Engineer: I want to learn what a binder needs on one particular surface of the GIY-YIG domain-containing protein, a sequence from marine sediment metagenome. The binder is an antibody Fv with a heavy and a light chain. These are the sequences I have.

Target: MREKTFKNSPKGRSELPSRAGEYILLGKFGNEVYKGRTDNFRRKIKEHHYDKSKIFSYIKIKYGKEYNNDN

Starting design: VH: QVQLVQSGAEVKKPGASVKVSCKASGYTITRYNDHWVRQAPGQRLEWMGWIDLFDGDTKYSQKFQGRVTITRDTSASTAYMELSSLRSEDTAVYYCAGYVFDPDDDDEKLYWGQGTLVTVSS VL: DIQMTQSPSTLSASVGDRVTITCRASQSVYSLLAWYQQKPGKAPKLLIYDAKSLYSGVPSRFSGSGSGTEFTLTISSLQPDDFATYYCQQAYRSPHTFGQGTKVEIK

A model of the two together, with the target as the first chain:
């Protein structure tokens, strides 16, 4: 399992991999505000960003073989 | 105005448990999560764990795993930290710290409780 | 656990001095680093979050810099209210560890 953190900015969102795994939305202090699973980080984070139901500044992702449907 | 108000000081004997409350007052708000931090006399601040106030999920520092339980009562806007099997080295001031969204400022805020002194003595 | 080491442990300074405190993380915490001020008998007060961002209501003489493993808190012109203990805290990975503190004392 790999773990990586991205800023919720146009650049940061564009750098998200189109991969499956778990994600955590973080507030501006690094505090967790939401968590979930997805088959595609880039798509799901874009949905959250435009949904505006949650305010978040960072995205932490956990991904690897254990999260792929083919695994 | 949001305030985090903690329960009062406690004196405990070794082996006992203590449960500290942390209640949000003022506006009715949804806190995202509460963190618990303690400080023994003359020592650094020490992070103990946190609770997600929406779903009740918790994470604990491994140092306290098995002795700490953090819970919530959403109807009372209150979180609780319980520490069991107390030892003299657990003598400390215990703080809650709440991460919230403040709609008046349209901004995220961090509030600290006033602290709760727990003294463990034989 | 990520170890946070502050330097110096104690600093003697006069009103008007430029004060610099450093914090080193044992592994990268990206920008998820906060600075707190604490006075005896009081809860910590947040000064800087996200390494460089000034918290609401904090005087502009406080600033933060750094990323990854090396961070600094700077007070551009020390005021009487600034004699206190300062802590860094990483918020990247549980447990969200604090530095050992830096006490800023009157010279």

Which surface does the starting design cover?

Analyst: Mostly a loop and the strand edges beside it. The target's Phe29 sits in the middle, with heavy Tyr99, heavy Leu110, light Leu46, light Tyr49 and light Tyr55 around it. The rim is charged. Target Lys28 pairs with heavy Asp107, target Lys35 with heavy Asp55 and Asp57, target Glu32 with heavy Lys59, and target Glu3 with light Arg93. Residue numbers simply count along each chain, so they are not standard antibody numbers. Nothing here has been tested at the bench: structures and binding effects alike are a model's predictions.

Engineer: Trial 1 is heavy Lys109 to Leu, in CDR-H3. The lysine only grazes target Phe29. What is the expected effect of this substitution on binding?

Analyst: Expected to have no real effect, so the working design stays as it is. Leu109 also just grazes Phe29, while neighbouring heavy Glu108 now rests against that ring. A side chain with so little contact probably has little to lose.

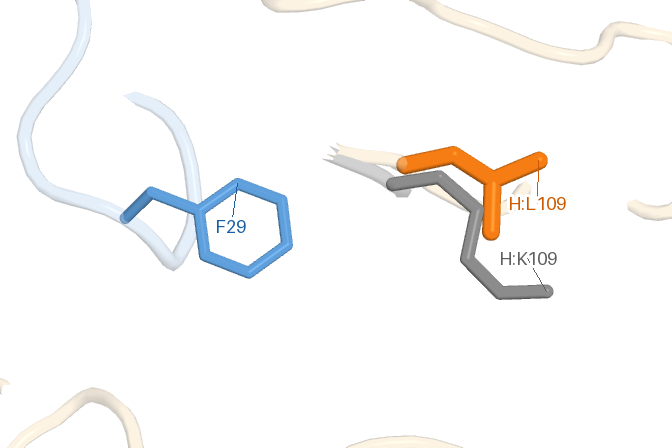
Heavy Lys109 to Leu beside target Phe29, with the old side chain in gray, the new one in orange and the target in blue. The close-ups each come from a single predicted structure, whose polar contacts are dashed; the text goes by what most predictions agree on, which may be fewer bonds.

Engineer: Trial 2 pairs heavy Asn33 to Leu, in CDR-H1, with light Lys52 to Ser, in CDR-L2. Asn33 hydrogen-bonds to the backbone of target Glu32; Lys52 has no lasting contact with the target. With both swapped in, does the binder hold onto the target any differently?

Analyst: Yes, the model predicts it loses hold, and by a large margin. The working design is kept. The model gives no reliable placement for the variant, so there are no new contacts to read. Leucine's side chain cannot hydrogen-bond, which may be part of the reason, but the pair was tried together and the blame can't be divided.

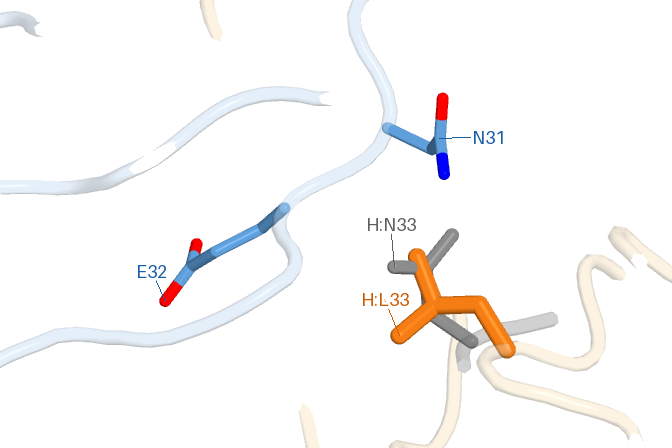
Heavy Asn33 to Leu, with target Asn31 and Glu32.

Engineer: Trial 3 is light Tyr49 to Leu. This framework tyrosine lies against target Lys28 and Phe29. Does the variant show enhanced predicted affinity over the working design?

Analyst: No, it is strongly diminished, and the substitution is dropped. Again the model can't place the complex with confidence. Leucine is greasy but has no aromatic ring and no hydroxyl, so it is likely a poor substitute beside a phenylalanine and a lysine.

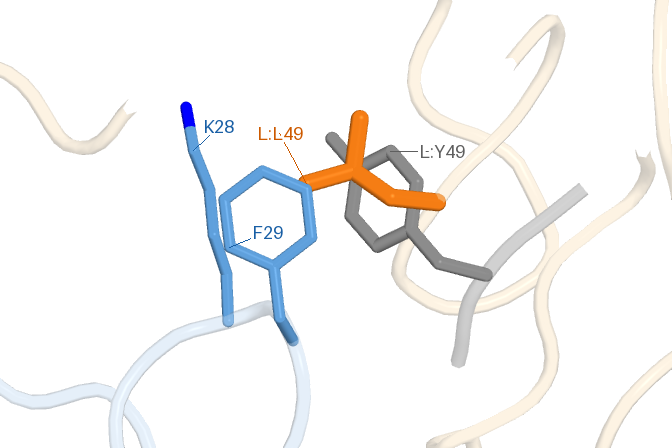
Light Tyr49 to Leu, with target Lys28 and Phe29.

Engineer: Trial 4 is heavy Tyr32 to Leu, in CDR-H1, where the tyrosine leans on target Val33. What verdict do the predictions give it?

Analyst: Unfavourable; predicted binding goes down, and the working design stands. No dependable pose comes back. Leucine could still touch a valine, so the smaller, ring-free side chain is perhaps what costs, though the contacts can't confirm that.

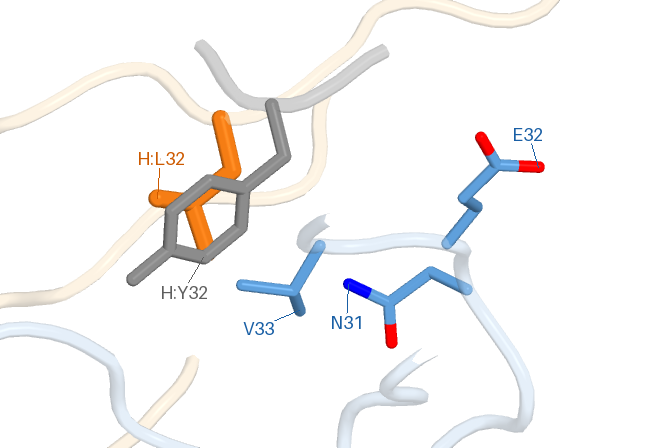
Heavy Tyr32 to Leu, with target Asn31, Glu32 and Val33.

Engineer: Trial 5 combines heavy Tyr32 to Leu with heavy Lys109 to Val. The old contacts are the ones you've described: Tyr32 on target Val33, Lys109 just grazing target Phe29. Does the pair improve the predicted fit at the interface?

Analyst: No, predicted binding worsens, and neither substitution is kept. The pose is unreliable here too. Leu32 was already unfavourable alone, so it may account for the drop; the share due to Val109 is unknown.

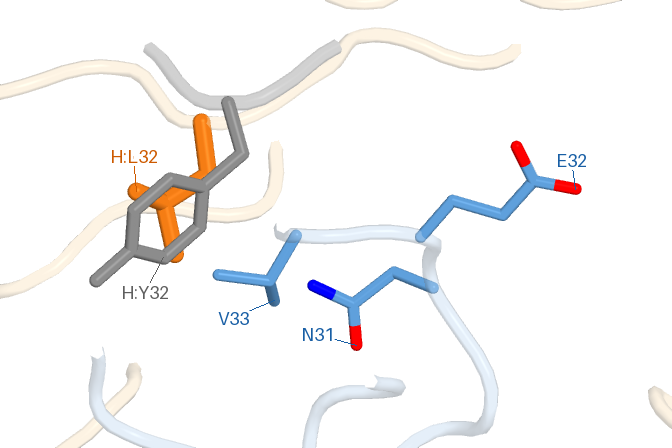
Heavy Tyr32 to Leu, with target Asn31, Glu32 and Val33.

Engineer: Trial 6 is light Asp50 to Tyr, in CDR-L2. The aspartate touches target Tyr58 and hydrogen-bonds to it. Is the variant predicted to be an improvement on the working design?

Analyst: No, a step backward, so Asp50 stays. The model offers no trustworthy placement for Tyr50. Tyrosine is bulkier and has no negative charge, and either difference could hurt on a surface with several lysines.

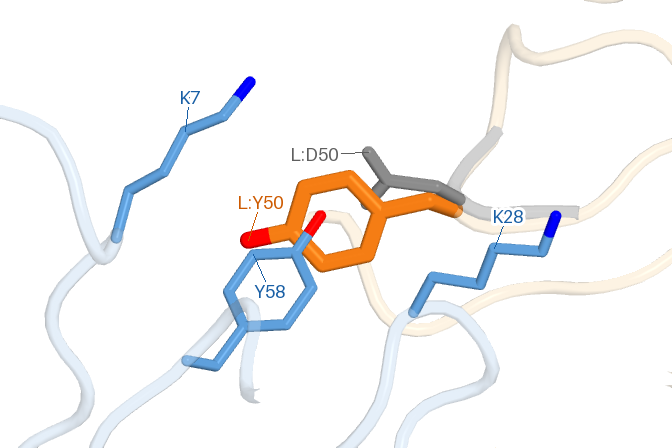
Light Asp50 to Tyr, the variant laid onto the earlier design's pose, with target Lys7, Lys28 and Tyr58.

Engineer: Trial 7 is light Arg93 to Trp, in CDR-L3. The arginine forms a salt bridge with target Glu3. What is the expected effect on binding?

Analyst: Expected to enhance binding, so Trp93 joins the working design. The salt bridge goes, and Trp93 itself only brushes Glu3. The gains lie elsewhere: heavy Glu108 against target Phe29, light Leu32 against target Gly30, and a hydrogen bond from light Tyr92 to target Thr5. Those may outweigh the lost charge pair, but the tryptophan's own contact doesn't explain the result.

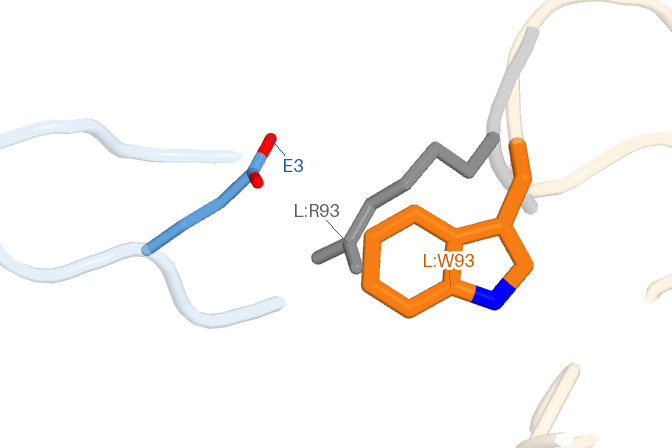
Light Arg93 to Trp, with target Glu3.

Engineer: Trial 8 is heavy Arg31 to Tyr, in CDR-H1. The arginine makes slight contact with target Val33. Does the binder hold on any differently with tyrosine there?

Analyst: Yes, it is predicted to lose hold, and Arg31 is retained. Tyr31 has no lasting contact with the target. The arginine's positive charge is gone, but so small an original contact does not really explain the drop.

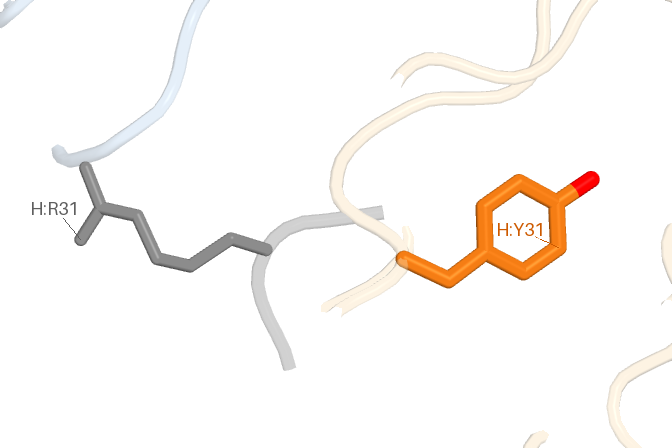
Heavy Arg31 to Tyr, the old binder laid onto the new pose, with no target residue close enough to be drawn.

Engineer: Trial 9 joins heavy Lys109 to Trp with light Tyr92 to His. Lys109 still only grazes target Phe29. Tyr92 hydrogen-bonds to target Thr5, lies against Thr5 and Lys60, and makes a backbone hydrogen bond to Lys60. Is predicted affinity enhanced?

Analyst: No, comparable, and the working design is unchanged. Trp109 grazes Phe29 as the lysine did. His92 keeps both hydrogen bonds and touches target Lys4 and Lys60. Light Tyr30 and Trp93 gain contacts with target Thr5 and Glu3, while light Ser31, Leu32 and Tyr49 each lose one. Gains and losses may roughly cancel.

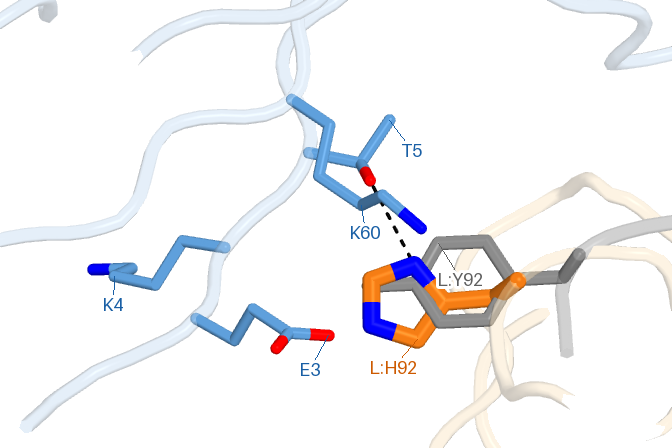
Light Tyr92 to His, with target Glu3, Lys4, Thr5 and Lys60.

Engineer: Trial 10 is light Tyr92 to Asp alone, starting from those same Tyr92 contacts with target Thr5 and Lys60. What is the predicted verdict?

Analyst: Favourable; predicted binding goes up, and Asp92 is carried forward. It keeps the hydrogen bonds to Thr5 and Lys60 and adds a salt bridge with Lys60. Light Tyr30 now reaches target Thr5 and Phe6 and hydrogen-bonds to the backbone of Lys7. A few contacts from heavy Glu108, light Ser31 and light Leu32 are lost. A negative charge facing a lysine is the likeliest reason.

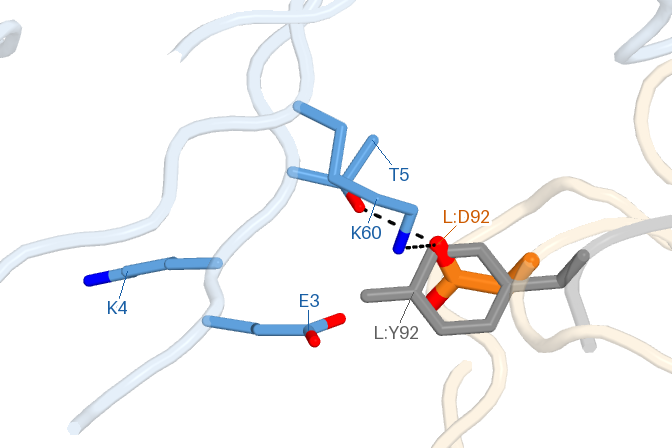
Light Tyr92 to Asp, with target Glu3, Lys4, Thr5 and Lys60.

Engineer: Trial 11 is light His96 to Thr, in CDR-L3. The histidine has only a faint contact with target Gly30. Does the substitution improve the predicted fit?

Analyst: No, predicted binding is unchanged, and His96 stays. Thr96 has no lasting contact, and light Tyr30 no longer rests on target Phe6. The position seems to carry little of the interface.

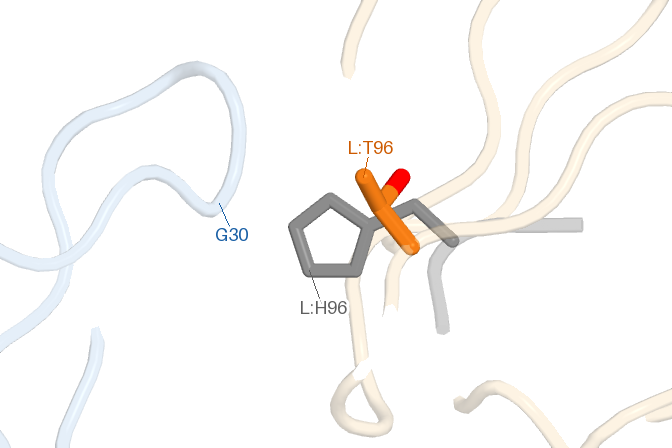
Light His96 to Thr, with target Gly30.

Engineer: Trial 12 pairs heavy Tyr99 to Arg, in CDR-H3, with light Tyr30 to Gln, in CDR-L1. Tyr99 covers target Phe29 and Asn31. Tyr30 touches target Thr5, Phe6, Lys7 and Tyr58, and hydrogen-bonds to the backbone of Lys7. Is this predicted to be an improvement?

Analyst: No, a large step backward, and both tyrosines are kept. The model has no confident placement for the variant. Two aromatic rings vanish from well-occupied spots, which probably matters, but the trial can't say which loss counts more.

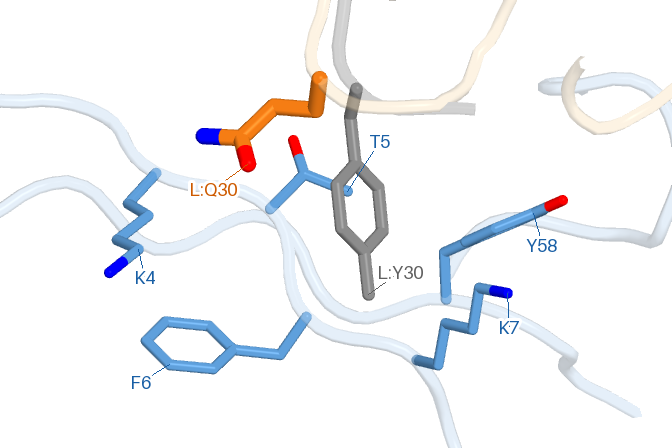
Light Tyr30 to Gln, with target Lys4, Thr5, Phe6, Lys7 and Tyr58.

Engineer: Trial 13 pairs heavy Tyr32 to Phe with heavy Asn33 to Gln. In the working design Tyr32 no longer has a lasting target contact, while Asn33 still hydrogen-bonds to the backbone of target Glu32. What is the expected effect?

Analyst: Expected to enhance binding, so both enter the working design. Gln33 keeps the bond to the Glu32 backbone and adds one to target Asn31. Phe32 has no lasting contact. Heavy Glu108 gains a backbone hydrogen bond to target Lys28, while heavy Asp57 loses its salt bridge with target Lys35. The extra bond from Gln33 is a plausible reason, but the two substitutions were never separated.

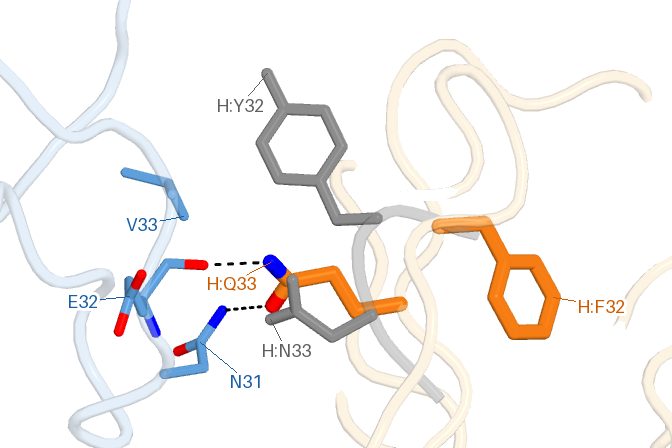
Heavy Asn33 to Gln and Tyr32 to Phe, with target Asn31, Glu32 and Val33.

Engineer: Trial 14 is heavy Asp55 to Ser, in CDR-H2. The aspartate's early salt bridge with target Lys35 is absent from the working design, leaving it no lasting contact. Does serine change the predicted hold?

Analyst: Not really; it is about the same as before, and Asp55 stays. Ser55 has no lasting contact either, which fits a flat result.

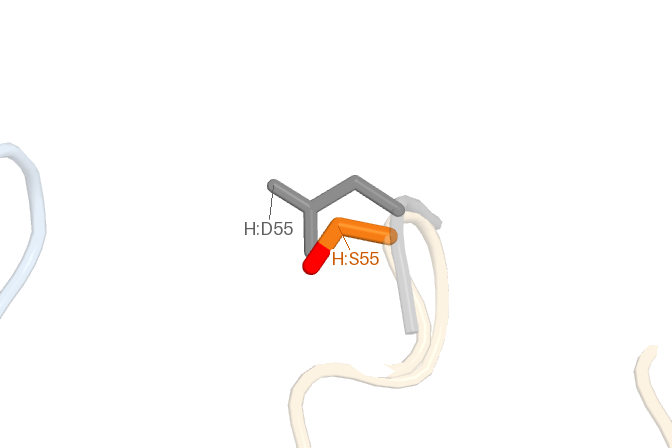
Heavy Asp55 to Ser, with no target residue close enough to be drawn.

Engineer: Trial 15 pairs heavy Arg31 to Tyr with heavy Lys109 to Val. Arg31 now rests on target Val33 and hydrogen-bonds to the backbone of target Ile55; Lys109 still grazes target Phe29. Is predicted affinity enhanced?

Analyst: No, diminished, and the working design is unchanged. Tyr31 has no lasting contact, and Val109 grazes Phe29 much as the lysine did. Losing the arginine's contacts is the likelier cause, since Tyr31 also did worse alone.

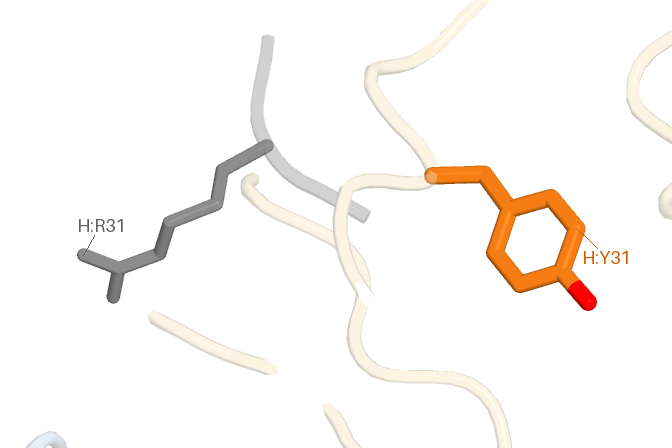
Heavy Arg31 to Tyr, the old binder laid onto the new pose, with no target residue close enough to be drawn.

Engineer: So which design comes out best overall?

Analyst: The one from trial 13, carrying light Trp93, light Asp92, heavy Phe32 and heavy Gln33. It is predicted to bind far better than the starting design, and the model is confident of its interface.

Final design: VH: QVQLVQSGAEVKKPGASVKVSCKASGYTITRFQDHWVRQAPGQRLEWMGWIDLFDGDTKYSQKFQGRVTITRDTSASTAYMELSSLRSEDTAVYYCAGYVFDPDDDDEKLYWGQGTLVTVSS VL: DIQMTQSPSTLSASVGDRVTITCRASQSVYSLLAWYQQKPGKAPKLLIYDAKSLYSGVPSRFSGSGSGTEFTLTISSLQPDDFATYYCQQADWSPHTFGQGTKVEIK

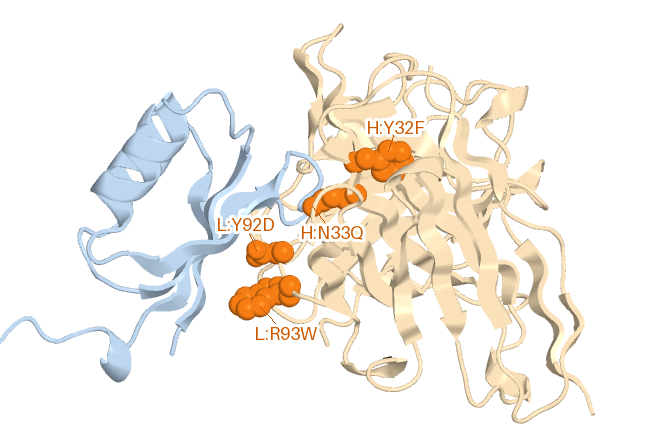
The whole final complex, target in pale blue and binder in pale orange, with the side chains that differ from the start as orange spheres.

Engineer: What does this target want from a binder?

Analyst: The predictions favor aromatic side chains around target Phe29 and the neighbouring strands. Light Tyr49 is the clearest case, because leucine alone is very costly there. Heavy Tyr99 and light Tyr30 look similar, though they were only replaced together. Heavy 32 also seems to want a ring: leucine does worse, while phenylalanine is accepted alongside Gln33.

They favor negative charge near the lysines. Light Asp92 beats tyrosine opposite target Lys60, and light Asp50, which beats tyrosine, pairs with target Lys7 in the final design. Heavy Asp107 and Glu108 meet target Lys28, but neither was varied.

Heavy 33 appears to need a polar side chain that can hydrogen-bond near target Asn31 and Glu32; glutamine and leucine were each tried only alongside another substitution, so some doubt remains. Heavy 31 should stay arginine rather than tyrosine. Light 93 favors tryptophan over arginine, a reminder that losing a salt bridge is not always a loss overall.

Avoid trading these rings or polar groups for leucine. Expect little from heavy 55 to serine, light 96 to threonine or heavy 109 to leucine: each is predicted flat, and each position has little or no contact with the target.